# Nanobody design against a T9SS type A sorting domain

The starting design is a 122-residue nanobody (VHH) that uses all three CDR loops and part of its framework to rest against a strand-rich face of the target, a T9SS type A sorting domain-containing protein from an Aerophobetes bacterium. All structures here are computed, and the effect of each change is inferred from prediction rather than measured. Residues are numbered sequentially along each chain, not by an antibody scheme.

Target sequence: MRADLKVGLPAVAPALESLIVYPNPFKAAAGHSYITFEALTKEVTIRIFTLSGELVRKVELPFQYSWNWDLKNEQGEDVARGIYLYLVTNEAGEMRRGKIAVL

Starting nanobody: QVQLVESGGGVVQAGGSLRLSCAASGSIYRIIFAAWYRQAPGNVRRLVAAIMGSGEIINYEDSVRGRFTISRDNAENTVSLQMNSLKPEDTAIYYCNVDVLLRGSIDSYESWGQGTQVTVSS

Backbone model:
């Protein structure tokens, strides 16, 4: 994770419309280690859920451009293969959501 | 396939209240996520409120905080928006949006309602 506080280089994105979440699908066999949430704004909350609605992971990120999910739940355990929902919100009232496949 | 039926819109005087309802039909195992959006004339559709199927409130637009309440009824597969202290600025088409898990499916499905007009007169 990197923040740039110099004039002329934004430390976060101005809006969530540029959010990208990769790799998708996540493939441990291909050497993937993280799923990256990139182009975050300030004051972001990221929530990851199973399709049954169970919370897997929640993070609050006050000021960073990206976040790497290590594929672990709130208990630090590796998540099972499957489809997960993510929900990214910020204090400006924006929301983006999508699905991630973990293979 | 999921169909959403929105109801409860209409014309109301400023200071009044309305309750929007969004009923999901189909072989629904679970509502995972629900939201209300609104679109005023000449504007983009914007998030008003969002709630998880668990009941966790995700967000309220700043201008409605304290006046609007999103809720859900998992037994009836219904999401509601209680709108109190209505202002002319709340005039918009309101849309229900959900993600659901259908019985027998390993994937979720997103669905949008048709929209219901809310008009708040001075």
């Amino acid at each position: 994770m990197r923040a740039d506080l110099k004039v002329g280089l934004p430390a976060v994105a101005p809006a969530l419309e540029s959010l990208i979440v990769y790799p998708n699908p996540f493939k441990a066999a291909a050497g993937h280690s993280y799923i990256t949430f990139e182009a975050l704004t300030k004051e972001v909350t990221i929530r990851i859920f199973t399709l049954s609605g169970e919370l897997v992971r929640k993070v609050e990120l006050p000021f960073q451009y990206s976040w790497n999910w290590d594929l672990k739940n709130e208990q630090g355990e590796d998540v099972a293969r499957g489809i997960y929902l993510y929900l990214v919100t910020n204090e400006a009232g924006e929301m983006r959501r999508g699905k991630i496949a973990v293979l | 396939q999921v169909q959403l039926v929105e109801s409860g819109g209409g014309v109301v005087q400023a200071g009044g209240s309305l309750r929007l309802s969004c009923a999901a039909s189909g072989s629904i195992y679970r509502i995972i996520f629900a939201a209300w959006y609104r679109q005023a004339p000449g504007n983009v559709r914007r998030l008003v409120a969002a709630i998880m199927g668990s009941g966790e409130i995700i967000n309220y637009e700043d201008s409605v905080r304290g006046r609007f309440t999103i809720s859900r009824d998992n037994a009836e597969n219904t999401v509601s928006l209680q709108m109190n202290s209505l202002k002319p600025e709340d005039t918009a088409i309101y849309y229900c949006n959900v993600d659901v898990l259908l019985r027998g499916s390993i994937d979720s499905y997103e669905s949008w309602g048709q929209g219901t007009q809310v008009t708040v007169s001075s």

In CDR1, F33 lies against target L87, M95 and R97, I32 meets target L51, and R30 hydrogen-bonds to the backbone of target S52. In CDR2, M52 touches target F49, I58 rests on target R47 and L87, and E56 forms a salt bridge with that arginine. Framework L47 reaches target M95. From CDR3, N97, D99 and E110 converge on target R97, while D107 touches target I83 and pairs with target K99.

Every change is made to the nanobody and compared with the working design, the best one up to that point.

## Trial 1

F33->V + I58->A is predicted to weaken binding severely. The variant cannot be placed reliably on the target, so its contacts are unknown. Both changes shrink hydrophobic side chains that meet target L87, which plausibly leaves that patch poorly covered. The starting design stays.

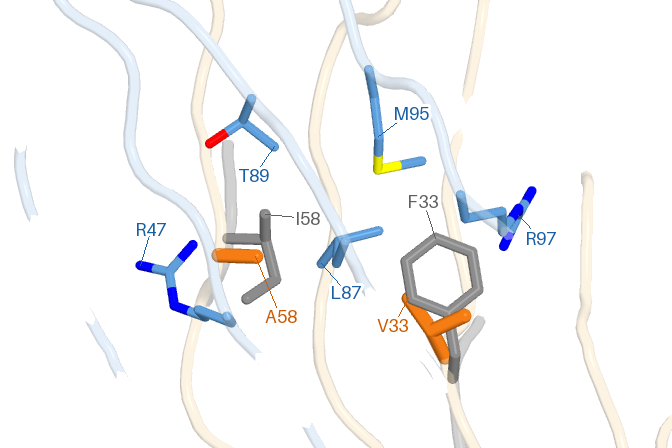
F33->V + I58->A near target R47, L87, T89, M95 and R97, with old side chains gray, new ones orange and target residues blue. Only one of the repeated predictions is pictured each time, with dashes for its possible hydrogen bonds; only those that persist from model to model count as bonds in the text.

## Trial 2

L101->R + D107->Y ranks lower and is dropped. Position 101 in CDR3 is peripheral, grazing target L51 as leucine and target S52 as arginine. Y107 keeps the contact with target I83 but cannot form the salt bridge to target K99. Nanobody S108 gains a hydrogen bond to that lysine, perhaps too little to replace the charge pair.

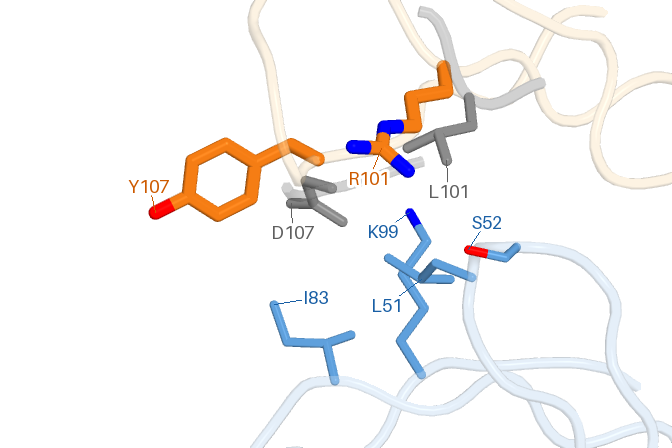
L101->R + D107->Y beside target L51, S52, I83 and K99.

## Trial 3

I58->V + E110->R leaves the ranking essentially unchanged. The shorter V58 keeps target L87 but loses R47, and R110 lies against target R97, putting like charges where there was a salt bridge. Elsewhere, nanobody A50 gains target M95 and M52 gains target L85 and L87, while I32 leaves target L51. The added hydrophobic contact may offset the repulsion. Neither change is kept.

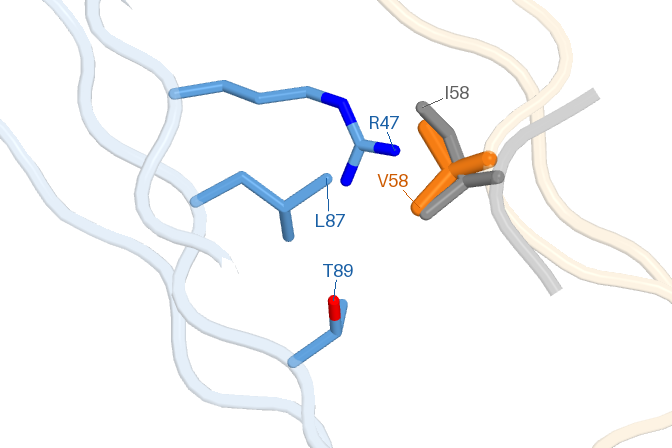
I58->V with target R47, L87 and T89.

## Trial 4

F33->I + I58->T is expected to reduce affinity, and the pose becomes uncertain. Isoleucine branches close to the backbone and may not fill the space the ring occupies over target L87, M95 and R97. Threonine brings a hydroxyl to a contact that was nonpolar. Either could be responsible, and the starting design remains.

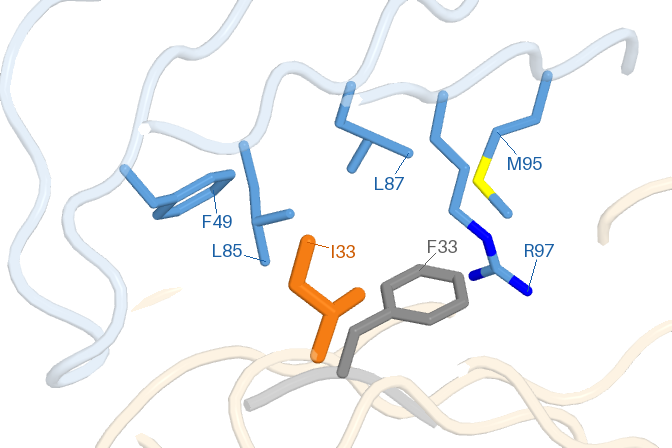
F33->I among target F49, L85, L87, M95 and R97.

## Trial 5

F33->L + E56->Y is predicted to improve binding. L33 keeps all three of the phenylalanine's target partners, L87, M95 and R97, so these contacts do not need a ring. Y56 gives up the salt bridge to target R47 and settles against target F49 and L55, a nonpolar surface suited to an aromatic side chain.

The contacts also spread: nanobody R46 hydrogen-bonds to the backbone of target E91, L47 reaches target G93 and A50 meets target M95, although I32 loses target L51. The two changes share the credit, and this becomes the working design.

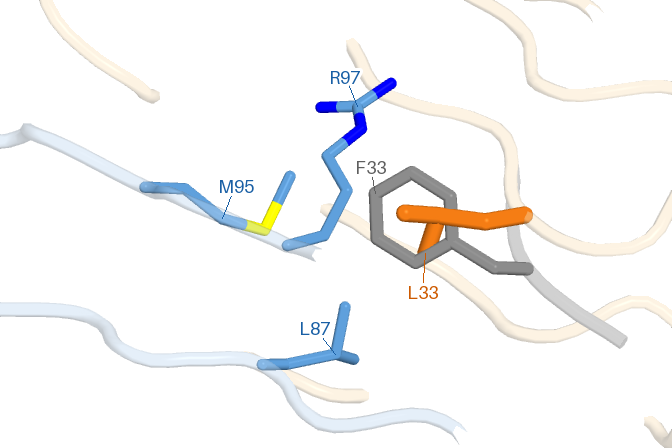
F33->L against target L87, M95 and R97.

## Trial 6

With D99->S + S105->T, predicted binding stays about level. S99 replaces the salt bridge to target R97 with a hydrogen bond, suggesting that a neutral polar partner suffices there. Position 105 in CDR3 has no lasting target contact in either form, and nanobody S108 loses a hydrogen bond to target K99. The pair is not adopted.

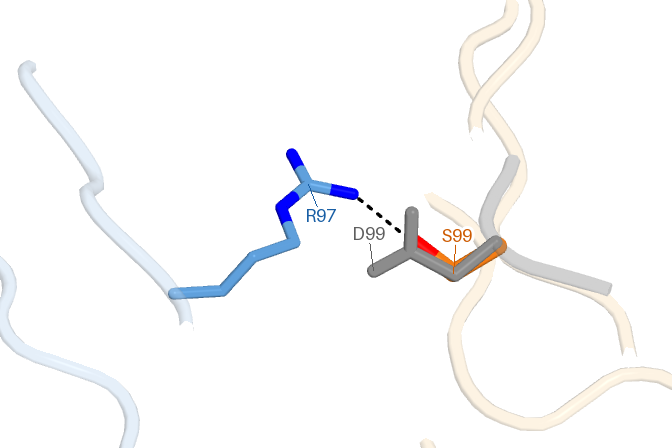
D99->S next to target R97.

## Trial 7

A50->G + E110->D makes no appreciable difference to the ranking. Glycine removes the methyl group that touches target M95, while the shorter D110 still forms the salt bridge to target R97. Nanobody Y56 also picks up target R47. Either acid appears able to serve at position 110, and the working design is unchanged.

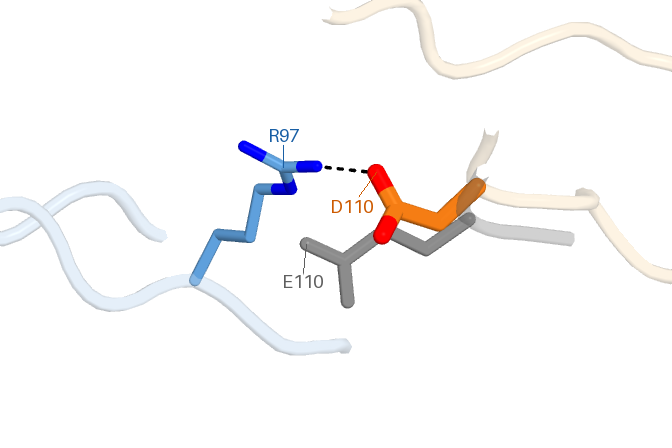
E110->D next to target R97.

## Trial 8

Y56->W + N97->Y ranks far lower and is discarded. No dependable pose emerges. Tryptophan may be too bulky for the tyrosine's place on target F49 and L55, and Y97 puts a large ring where a small amide hydrogen-bonds to target R97. Crowding at either site could explain the result.

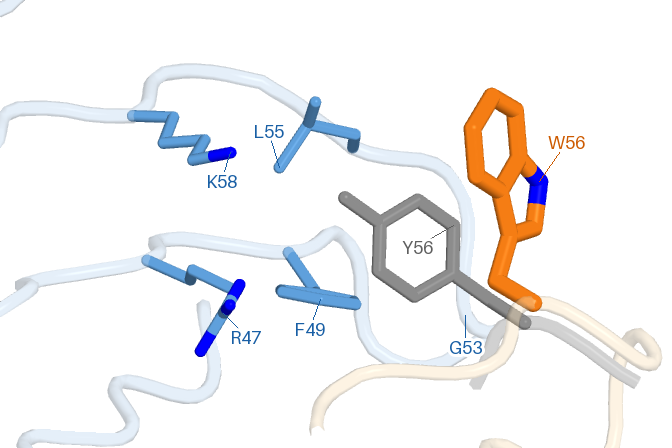
Y56->W near target R47, F49, G53, L55 and K58.

## Trial 9

A50->D + N97->E + I106->Y is expected to reduce affinity sharply, and leaves the docking unresolved. D50 would press a charge against the nonpolar target M95. E97 might seem a natural partner for target R97, but it adds a third acid beside nanobody D99 and E110. Y106 enlarges a CDR3 residue that only brushes target K99. These effects cannot be separated, and none of the changes is kept.

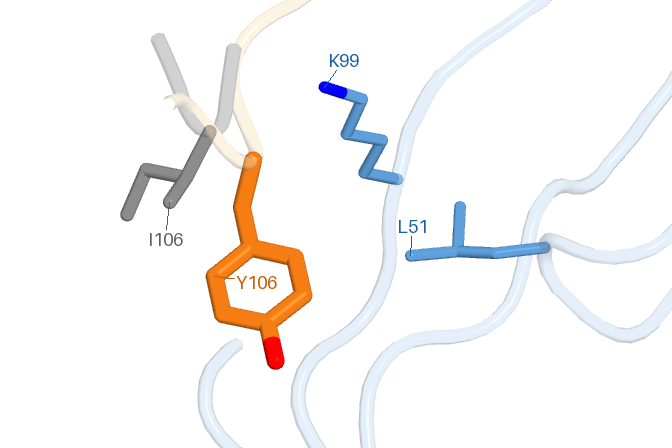
I106->Y near target L51 and K99, with the variant laid onto the earlier design's pose.

## Trial 10

R30->S + L33->I + S54->L is predicted to impair binding greatly, with no trustworthy placement on the target. R30 by now only skims target L51, so the other changes are likelier causes. Isoleucine alters the shape presented to target L87, M95 and R97, and L54 removes the CDR2 hydroxyl that can hydrogen-bond to the backbone of target G53. The working design stands.

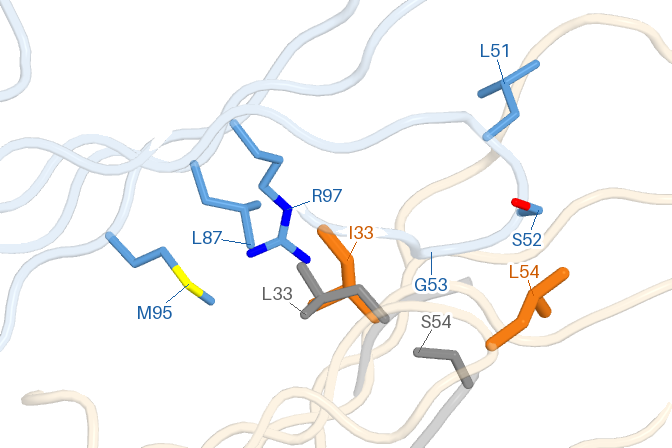
L33->I + S54->L, laid onto the earlier design's pose, with target L51, S52, G53, L87, M95 and R97.

## Trial 11

Y56->L + V98->I + D107->L falls far below the working design in rank and is set aside. Its pose is too uncertain to interpret. Leucine lacks the flat ring that covers target F49 and L55, and L107 removes an acid near target K99. V98 in CDR3 makes no persistent target contact, so any effect of enlarging it would probably be indirect.

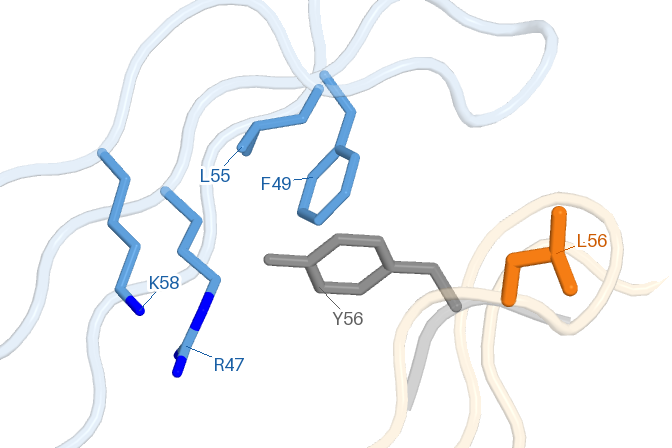
Y56->L overlaid on the earlier design's pose, near target R47, F49, L55 and K58.

## Trial 12

G53->S + D99->S + S105->T is predicted to strengthen binding, and all three changes are carried forward. The last two were neutral on the same background in trial 6, which points to G53->S as the source of the gain. The glycine has no stable target contact, whereas S53 hydrogen-bonds to the backbone of target S52, plausibly securing CDR2 against that loop.

Nanobody M52 now also meets target G53, Y56 adds target R47, and E110 lies more closely along target R97. As in trial 6, S99 hydrogen-bonds to target R97, T105 stays clear of the target, and S108 loses its bond to target K99.

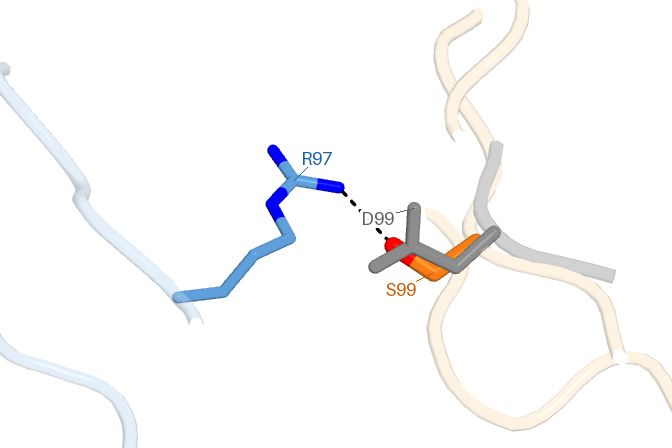
D99->S shown with target R97.

## Trial 13

A large drop in affinity is expected for Y56->Q + I106->W + D107->W, which yields no credible pose. Glutamine offers much less nonpolar surface to target R47, F49 and L55 than tyrosine does. The adjacent tryptophans add bulk near target K99 and remove its salt bridge with D107. The working design is retained.

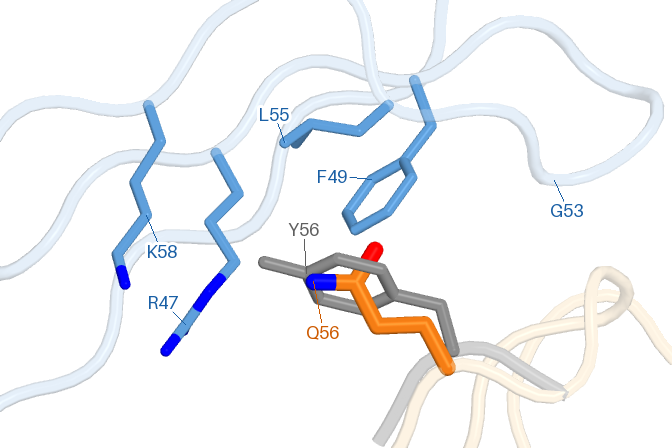
Y56->Q placed on the earlier design's pose, with target R47, F49, G53, L55 and K58.

## Trial 14

R30->N ranks higher and enters the working design. R30 makes only glancing contact with target L51 and S52, and N30 makes no consistent contact at all, so the contacts do not explain the gain. One possibility is that shedding a positive charge helps against a face carrying several arginines and lysines.

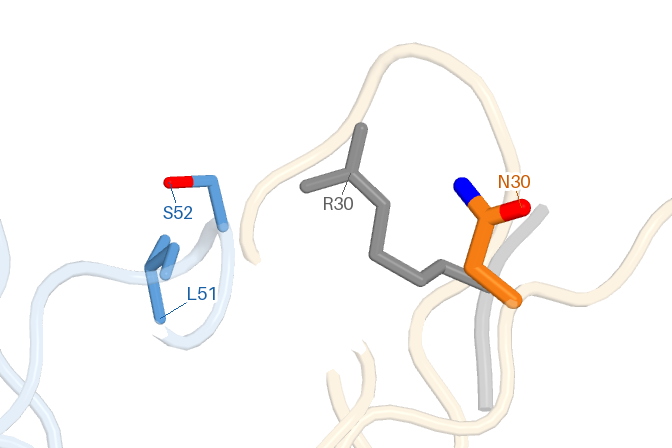
R30->N near target L51 and S52.

## Trial 15

L33->K + Y56->W + I58->Y is predicted to weaken binding drastically, and the nanobody has no well-defined position on the target. K33 would put a positive charge on the hydrophobic target L87 and M95, next to R97. W56 and Y58 may also crowd each other around target R47. All three are dropped.

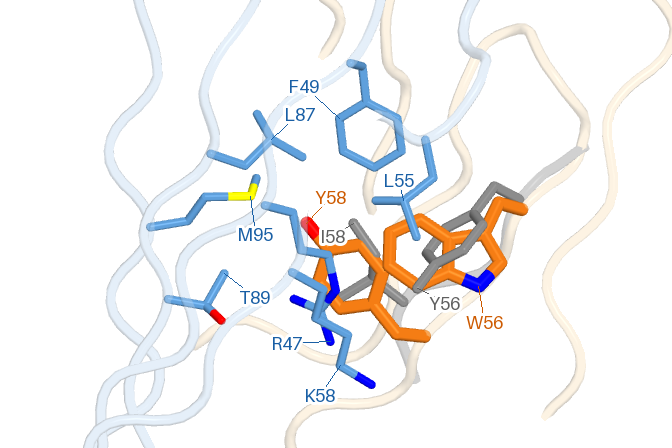
Y56->W + I58->Y on the earlier design's pose, with target R47, F49, L55, K58, L87, T89 and M95.

## Trial 16

L33->Q + S54->R + I58->L ranks much lower and is not kept. Again the pose cannot be trusted. Glutamine makes the contact with target L87 and M95 polar, arginine replaces a small serine fitted against target G53, and leucine reshapes the contact with target R47. The first two look more disruptive, but none is tested alone.

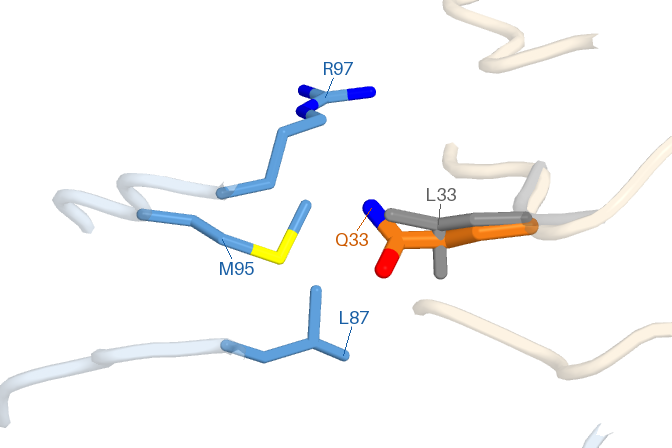
L33->Q beside target L87, M95 and R97.

## The final design

The best design overall is the one from trial 14, carrying R30->N + F33->L + G53->S + E56->Y + D99->S + S105->T. It ranks far higher than the start, and its interface is predicted with confidence.

Final nanobody: QVQLVESGGGVVQAGGSLRLSCAASGSIYNIILAAWYRQAPGNVRRLVAAIMSSGYIINYEDSVRGRFTISRDNAENTVSLQMNSLKPEDTAIYYCNVSVLLRGTIDSYESWGQGTQVTVSS

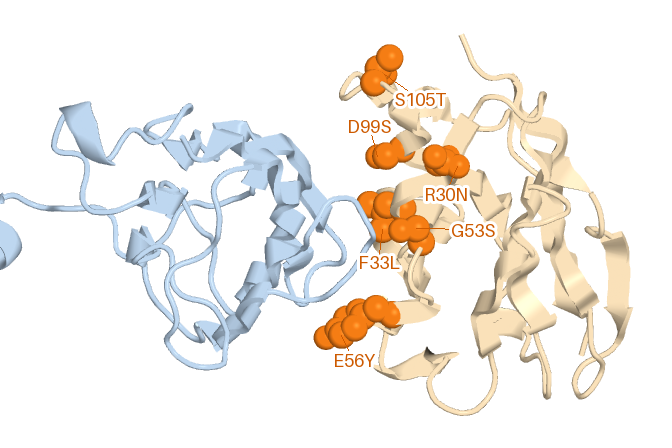
The whole final complex, with the target pale blue, the nanobody pale orange and side chains that differ from the start as orange spheres.

## What this target wants from a binder

The predictions favor hydrophobic cover across the target's strands. Leucine at nanobody position 33 lies over target L87, M95 and R97, flanked by I32 and M52 on target L85 and by L47 and A50 on target M95. Tyrosine at position 56 spans target R47, F49 and L55, with I58 beside it on R47.

At the target's loops, they favor hydrogen bonds to the backbone. The small nanobody residues S53 and S54 bond to target S52 and G53, and framework R46 and L47 bond to target E91 and G93. Target R97 takes polar partners, here N97, S99 and E110, without needing an acid at position 99. At the edge, position 30 does better as asparagine than as arginine.

The substitutions to avoid are less certain, because each comes in combination with others. The predictions disfavor variants with beta-branched, polar or charged residues at 33, with tryptophan, leucine or glutamine replacing Y56, or with large residues at 54. The same holds for variants that put tyrosine or glutamate at 97, or that trade D107 for a hydrophobic residue near target K99.